Q: The target is a DUF177 domain-containing protein from Campylobacterales.

Target sequence: MKIEFRKLPTVKKDFSTSLLSVKFEGTFCKISSTLAKFETTLRGTIECACCRCSETDTLDLDETFDFLVSDRVHKNEESEDLIIELNNDIIDFDEIIQSEVASFQSEYYLCDTCKENNEDFEKEF

Starting minibinder: NYKARQRAEWAIKRLLRRIKKKKKELSRREIKGSVENHAKLYEIKLFAKKGLEKVKKNENLLPPKLVEFLEKGFREILSQ

The two are predicted to dock like this:
């Protein structure tokens, strides 16, 4: 699903889209001429490898997060705010879904066994 | 590379947010059993260390002030 930034409403509008086994939904609206706010949930299942033992597992995602989309470069460099800077006026929801899924599939999943079996791991910190 | 920067920034900021949320939940609730509490604290600290590594790996893609801000965020988690 793709939408044009310049066509975004100032009143909150619902959206719902999916990619593979993941559903991405929420609201969006412009909050200024150069900024839009998204309030979203991402739900579904993905395959992940445990970052400690490398065993592949199926992870249930239920993530709620907000982010901003801008049609220009922002200088908010000392912030945790997620800002997507567009270079072509297009908001690509599939790219956003892929970015969030990739954040789990890299090194950010720890299986229950490795979480509970942590006696030697604490010495690493 | 604009795409690589945004992907790295997304991953690092999302990780920091998830860790902070988990830590806040740990401090608010009574955690049943020392094993469960220990496992959650271990996960938080492991991913804070991984967050620092990710920031350093991508430091040439990110604005210097943002690098400092993110490193401070992860280091504060590790010091607790």

All structures and outcomes here are computed, not measured.

Would R5L + L15M + K49L help or hurt the interaction? Binder R5 pairs with target E85, L15 rests on target Y108, and K49 contacts target E124 and F125.

A: Hurt, and badly, the prediction says. No reliable complex emerges, so the changes cannot be separated, though replacing charged side chains with leucine may sacrifice useful polar contacts. The starting design remains the reference.

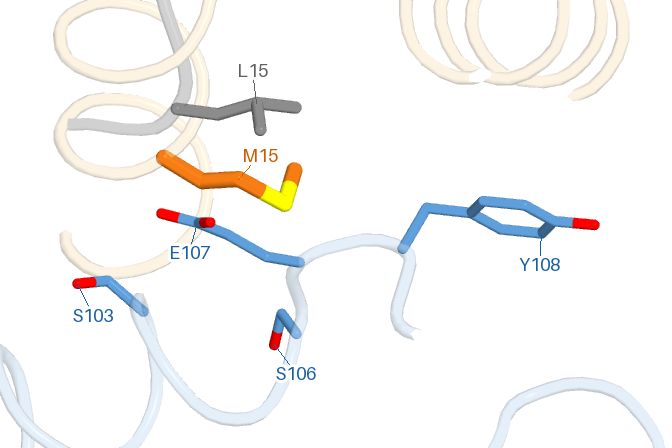
L15M near target S103, S106, E107 and Y108, with the old side chain gray, the new orange and the target blue. In every panel, a dashed line is a polar contact in that particular model; the text counts only contacts that most of the models share.

Q: Is binding enhanced by A11I + L15H? Binder A11 only grazes target S103, while L15 lies against target Y108.

A: Yes, predicted binding is enhanced. I11 settles against target A102 and S103, H15 keeps Y108, and binder R7 gains a hydrogen bond to target S99. Isoleucine plausibly fills space alanine leaves empty, though histidine may contribute too. This becomes the reference.

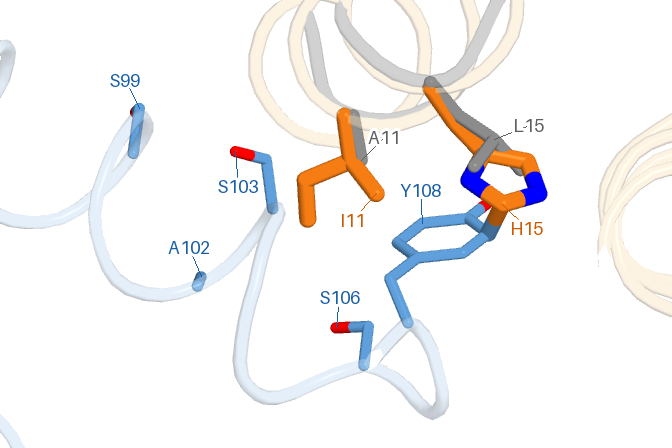
A11I and L15H with target S99, A102, S103, S106 and Y108.

Q: What's the verdict on K13R + R18N? Binder K13 hydrogen-bonds to the target backbone at S79 and D81; R18 pairs with target E63 and E100 and contacts S103 and F104.

A: Unfavourable, with much weaker predicted binding and no dependable placement. Asparagine lacks arginine's reach and charge, a likely problem among these glutamates, but K13R may share the blame.

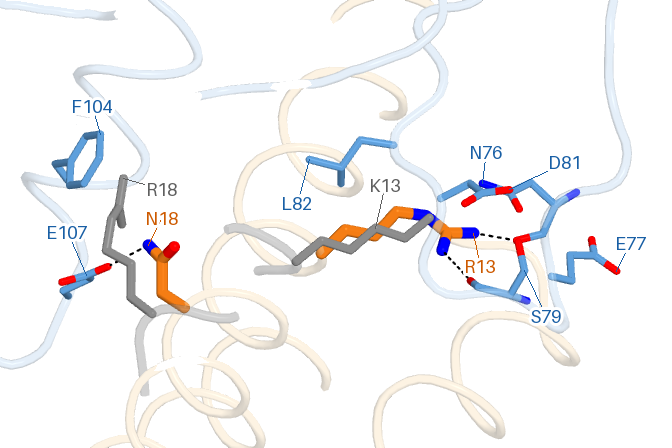
K13R and R18N with target N76, S79, D81, F104 and E107.

Q: Is R17K + A39E + K49H worse than the reference? Binder R17 bonds to the backbone of target E80, A39 touches target K115, and K49 meets target E124 and F125.

A: No, it is predicted to be equivalent, so the reference stays. K17 keeps the backbone bond and H49 keeps F125, while E39 makes no lasting contact. The K115 and E124 contacts lost here seem dispensable.

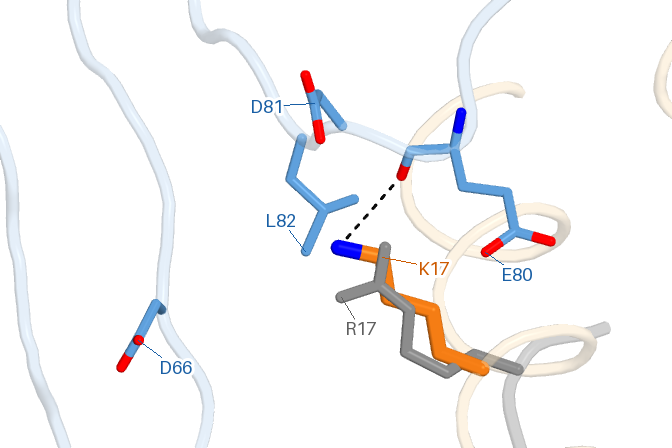
R17K beside target E80, D81 and L82.

Q: Is binding impaired by R5K + Q6K + R14K? Binder R5 and Q6 hold target E85; R14 pairs with target E63 and E100 and lies on F65 and L82.

A: Yes, modelled binding is impaired. K5 lets go, K6 trades a backbone hydrogen bond for a salt bridge to E85, and K14 keeps E100 but loses E63 and F65. Binder Y2 also slips off E85, so a loosened hold there may be responsible.

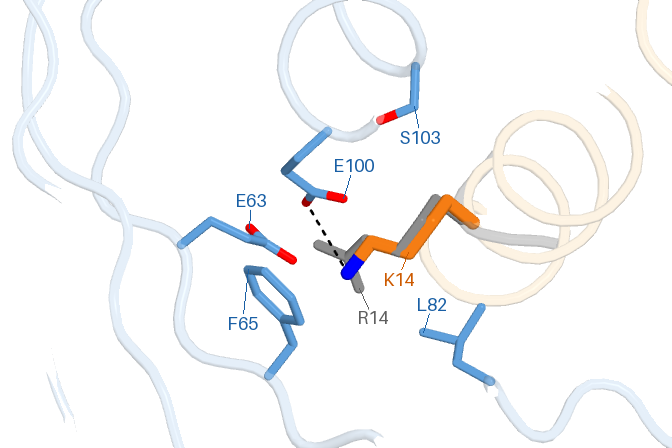
R14K among target E63, F65, L82, E100 and S103.

Q: Is I11L + R14Y worth synthesizing for tighter binding? Binder I11 sits on target A102 and S103, and R14 bridges target E63 and E100.

A: No, it is expected to bind far worse, and no convincing complex forms. Tyrosine cannot supply the positive charge those glutamates probably favor, although leucine's different shape could also matter.

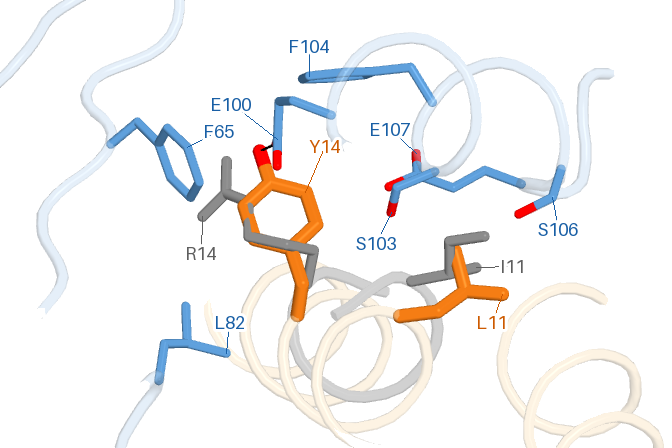
R14Y and I11L with target F65, L82, E100 and S103.

Q: Would F47A + K54Q help or hurt? Binder F47 covers target Y108, Y109 and L110, while K54 brushes target S106.

A: Neither, really, by prediction. A47 only skims Y108, and Q54 hydrogen-bonds to S106. Either the ring adds little or the new bond offsets its loss. Neither change is kept.

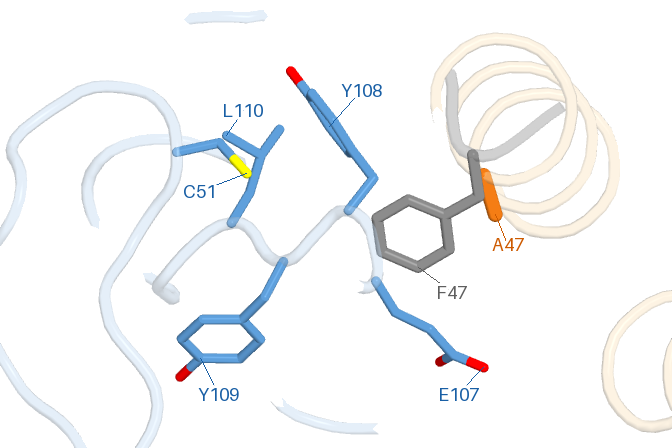
F47A near target Y108, Y109 and L110.

Q: Is binding enhanced by R14K + E43D + K50R? Binder R14 pairs with target E63 and E100, E43 with target K115, and K50 with target E107.

A: No, computed binding is essentially unaltered, and the reference stands. D43 loses contact and R50 shifts to target Y109. K14 retains target E100, F65 and L82, suggesting that lysine can serve here and that the earlier lysine variant may have suffered at binder positions 5 and 6.

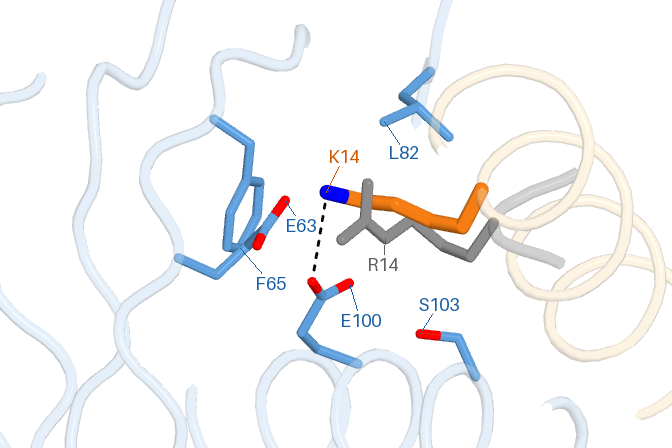
R14K with target E63, F65, L82, E100 and S103.

Q: What's the verdict on I12V + L16Y? Binder I12 has no lasting target contact, and L16 leans on target E80.

A: Unfavourable, with weaker predicted binding. V12 stays out of contact and Y16 still meets E80, so the local contacts don't explain it. Elsewhere, binder R5 loses target E85 and K13 loses target S79, perhaps because the first helix shifts.

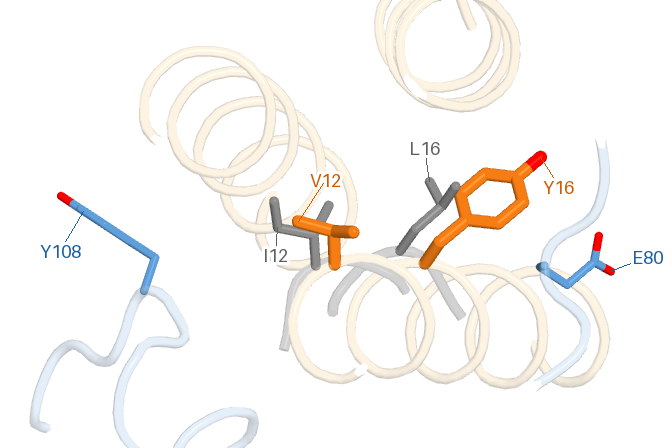
L16Y and I12V with target E80 and Y108.

Q: Is H15Y + K45V + F69N worse than the reference? Binder H15 touches target Y108, K45 touches target F121 and F125, and F69 lies along target E78, S79 and E80.

A: Yes, far worse in the prediction. Y15 moves to target E107, V45 disengages, and N69 makes only a hydrogen bond to the backbone of target E77. Losing the ring's broad cover of that loop is one plausible cause.

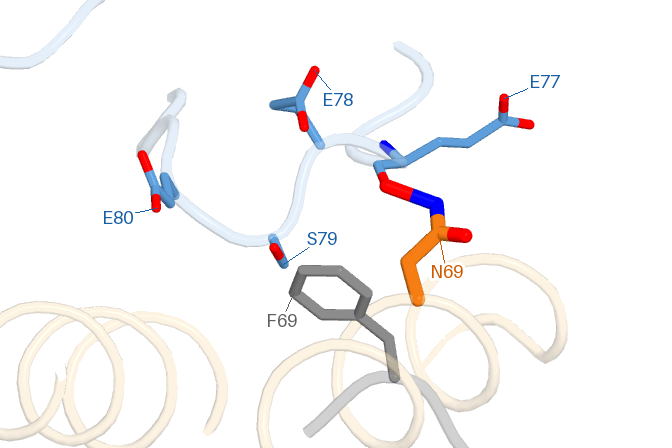
F69N beside target E77, E78, S79 and E80.

Q: Is binding impaired by F47A + K57E + L66T? Binder F47 covers target Y108 to L110, K57 makes no lasting contact, and L66 rests on target E77 with a backbone-to-backbone hydrogen bond.

A: Not at all; predicted binding is enhanced, making this the reference. T66 adds a hydrogen bond to E77's backbone, as its hydroxyl allows. A47 grazes the target and E57 stays clear, while the backbones of binder I11 and H15 now bond to target S103. Threonine is an appealing explanation, but it is not isolated.

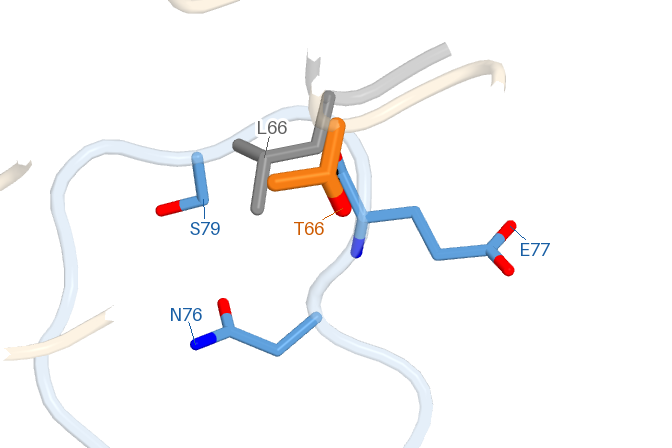
L66T with target N76, E77 and S79.

Q: Is R7E + I19T worth synthesizing? Binder R7 hydrogen-bonds to target S99, and I19 just reaches target E107.

A: No, it probably binds much worse; the prediction finds no trustworthy arrangement. A negative charge near target E95 may be repelled, and threonine could also destabilize the helix.

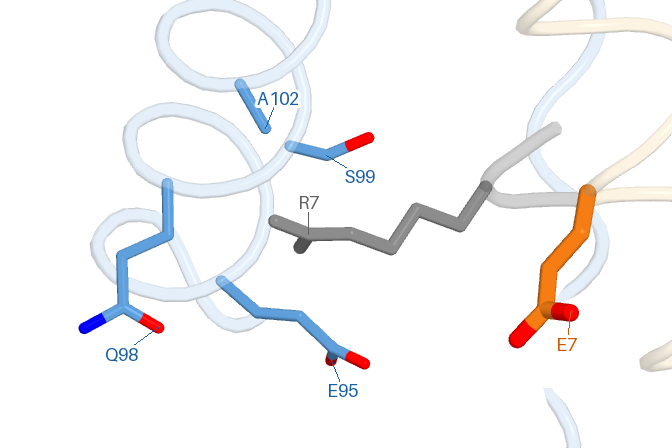
R7E near target E95, Q98, S99 and A102.

Q: Would R7N + W10A + F69H help or hurt? Binder R7 bonds to target S99, and F69 lines target E78 to E80. W10 nestles among target F65, F67, L82, I84 and I96 and hydrogen-bonds to E100.

A: Hurt, severely, with no credible complex predicted. Alanine would leave the tryptophan's hydrophobic pocket largely empty, the likeliest cause among these changes.

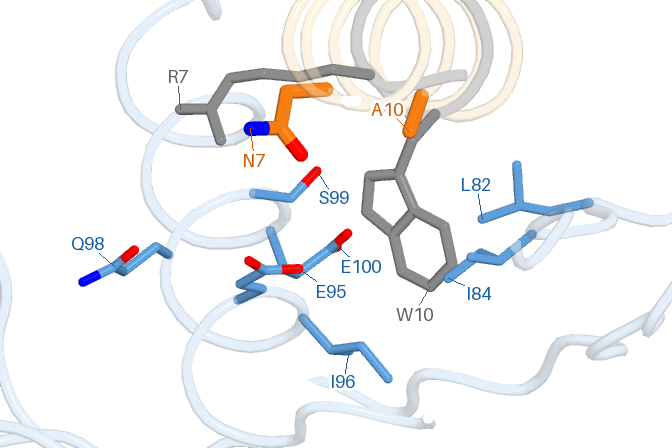
W10A and R7N with target L82, I84, I96, S99 and E100.

Q: Is binding enhanced by I11E + K13R + R17H? Binder I11 sits on target A102 and S103, K13 bonds to the target backbone at N76, S79 and D81, and R17 to that of E80.

A: No, predicted binding is greatly diminished. E11 and H17 keep their neighbours, but R13 loses target D81 and E80. Arginine may fit this loop less well than lysine, and E11 brings negative charge to an already acidic surface.

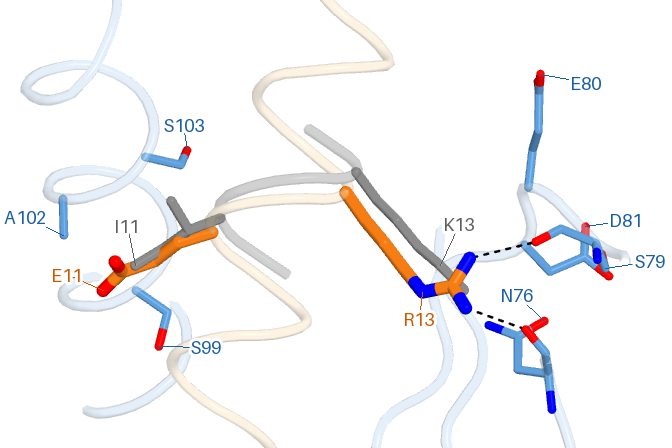
K13R and I11E with target N76, S79, D81, A102 and S103.

Q: What's the verdict on Y2H + R17Y + K65R? Binder Y2 contacts target E85 and N87, R17 bonds to target E80's backbone, and K65 touches target E78.

A: Unfavourable, with far weaker modelled binding. H2 detaches, Y17 keeps the backbone bond, and R65 moves to target E77. Binder K13 and K20 also lose close contact with E80. Losing the tyrosine at 2 or the charge at 17 could each contribute.

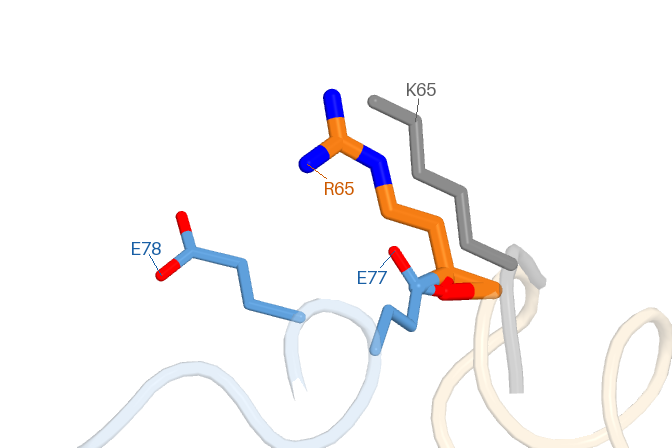
K65R beside target E77 and E78.

Q: Is L46F + A47L worse than the reference? Binder L46 rests on target Y108, and A47 skims target E107 and Y108.

A: Yes, it is predicted to be worse. F46 still meets Y108 and L47 hardly does, while binder I11 and H15 lose their bonds to target S103. The added bulk may nudge the first helix out of place.

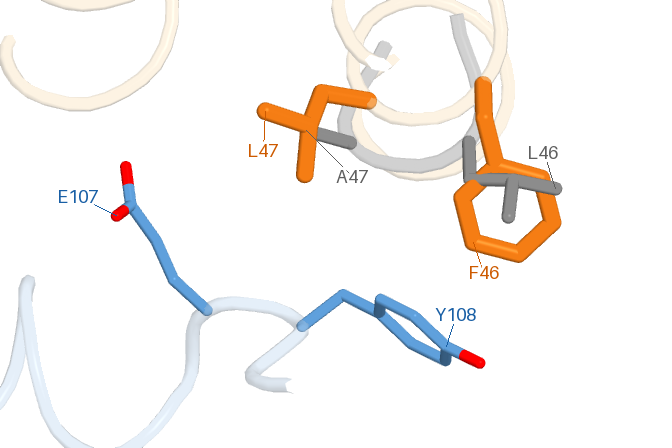
L46F and A47L with target E107 and Y108.

Q: Is binding impaired by K3R + L46M + P63S? Binder K3 pairs with target E95, L46 touches target Y108, and P63 touches target E77.

A: Not at all; it's enhanced in the prediction, and this becomes the reference. R3 keeps E95, and S63 hydrogen-bonds to E77, although binder T66 loses its backbone-to-backbone bond there. Binder E43 and K50 join M46 around Y108. Flexible methionine and serine's hydroxyl may both help.

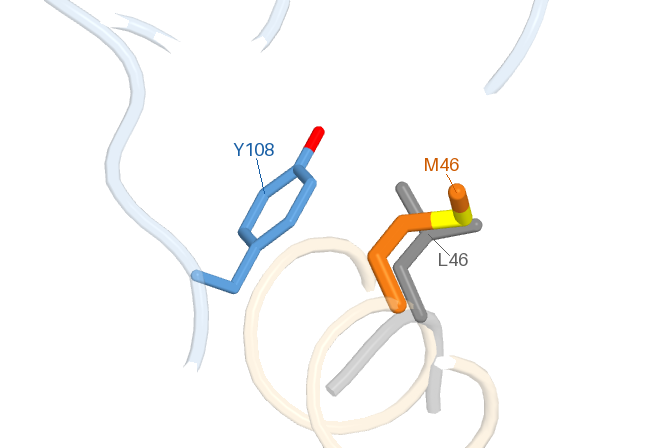
L46M against target Y108.

Q: Is R5D + R18N + K45R worth synthesizing? Binder R5 pairs with target E85, R18 pairs with target E100 and E107 and bonds to S103, and K45 has no lasting contact.

A: No, it is expected to bind far worse, with no reliable docking. Aspartate would face a like charge at E85, and asparagine again removes R18's salt bridges; either could suffice.

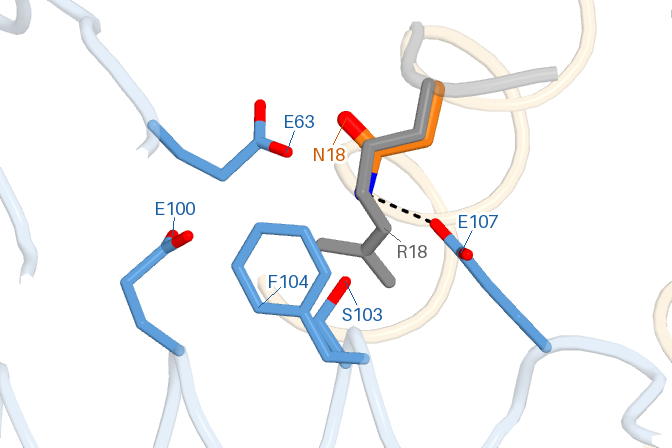
R18N among target E63, E100, S103, F104 and E107.

Q: Would I11A + R18K help or hurt? Binder I11 contacts target A102 and S103; R18 pairs with target E100 and E107 and bonds to both the side chain and backbone of S103.

A: Hurt, and heavily, by prediction. A11 scarcely reaches S103. K18 keeps its salt bridges but loses the S103 backbone bond and contact with target E63. Charge alone seems insufficient, with close fit around S103 probably mattering too.

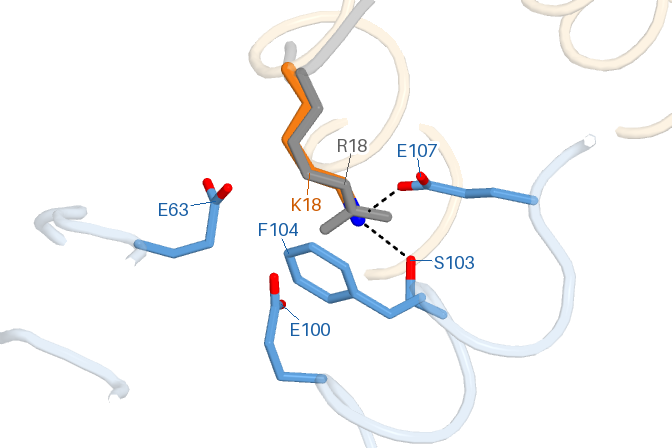
R18K with target E63, E100, S103, F104 and E107.

Q: Which design is best overall?

A: The one carrying K3R + A11I + L15H + L46M + F47A + K57E + P63S + L66T, confidently modelled and predicted to bind far better than the start.

Final sequence: NYRARQRAEWIIKRHLRRIKKKKKELSRREIKGSVENHAKLYEIKMAAKKGLEKVKENENLLSPKTVEFLEKGFREILSQ

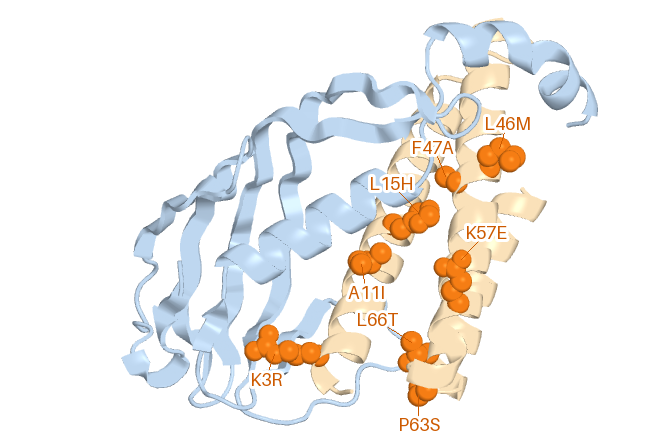
The final complex, with the target pale blue, the binder pale orange and changed side chains as orange spheres.

Q: What does this target want from a binder?

A: The predictions favor a positively charged first helix around a hydrophobic anchor, though combined changes make individual roles inferences. Binder W10 fills the pocket of target F65, F67, L82, I84 and I96, and I11 fits against target A102 and S103. The binder does best with arginine at 18, arginine or lysine at 14 beside target E100, and lysine at 13 for the target loop from N76 to D81. Binder Y2, R5 and Q6 hold target E85, and a positive residue at 3 meets target E95.

At the edges, the predictions favor binder M46 against target Y108, F69 along the acidic loop, and small hydroxyl side chains at 63 and 66 near target E77; position 47 needs no ring. They argue against acidic residues at binder positions 5, 7 and 11, shrinking W10 or I11, removing the charge at 14 or 18, and enlarging 46 and 47 together.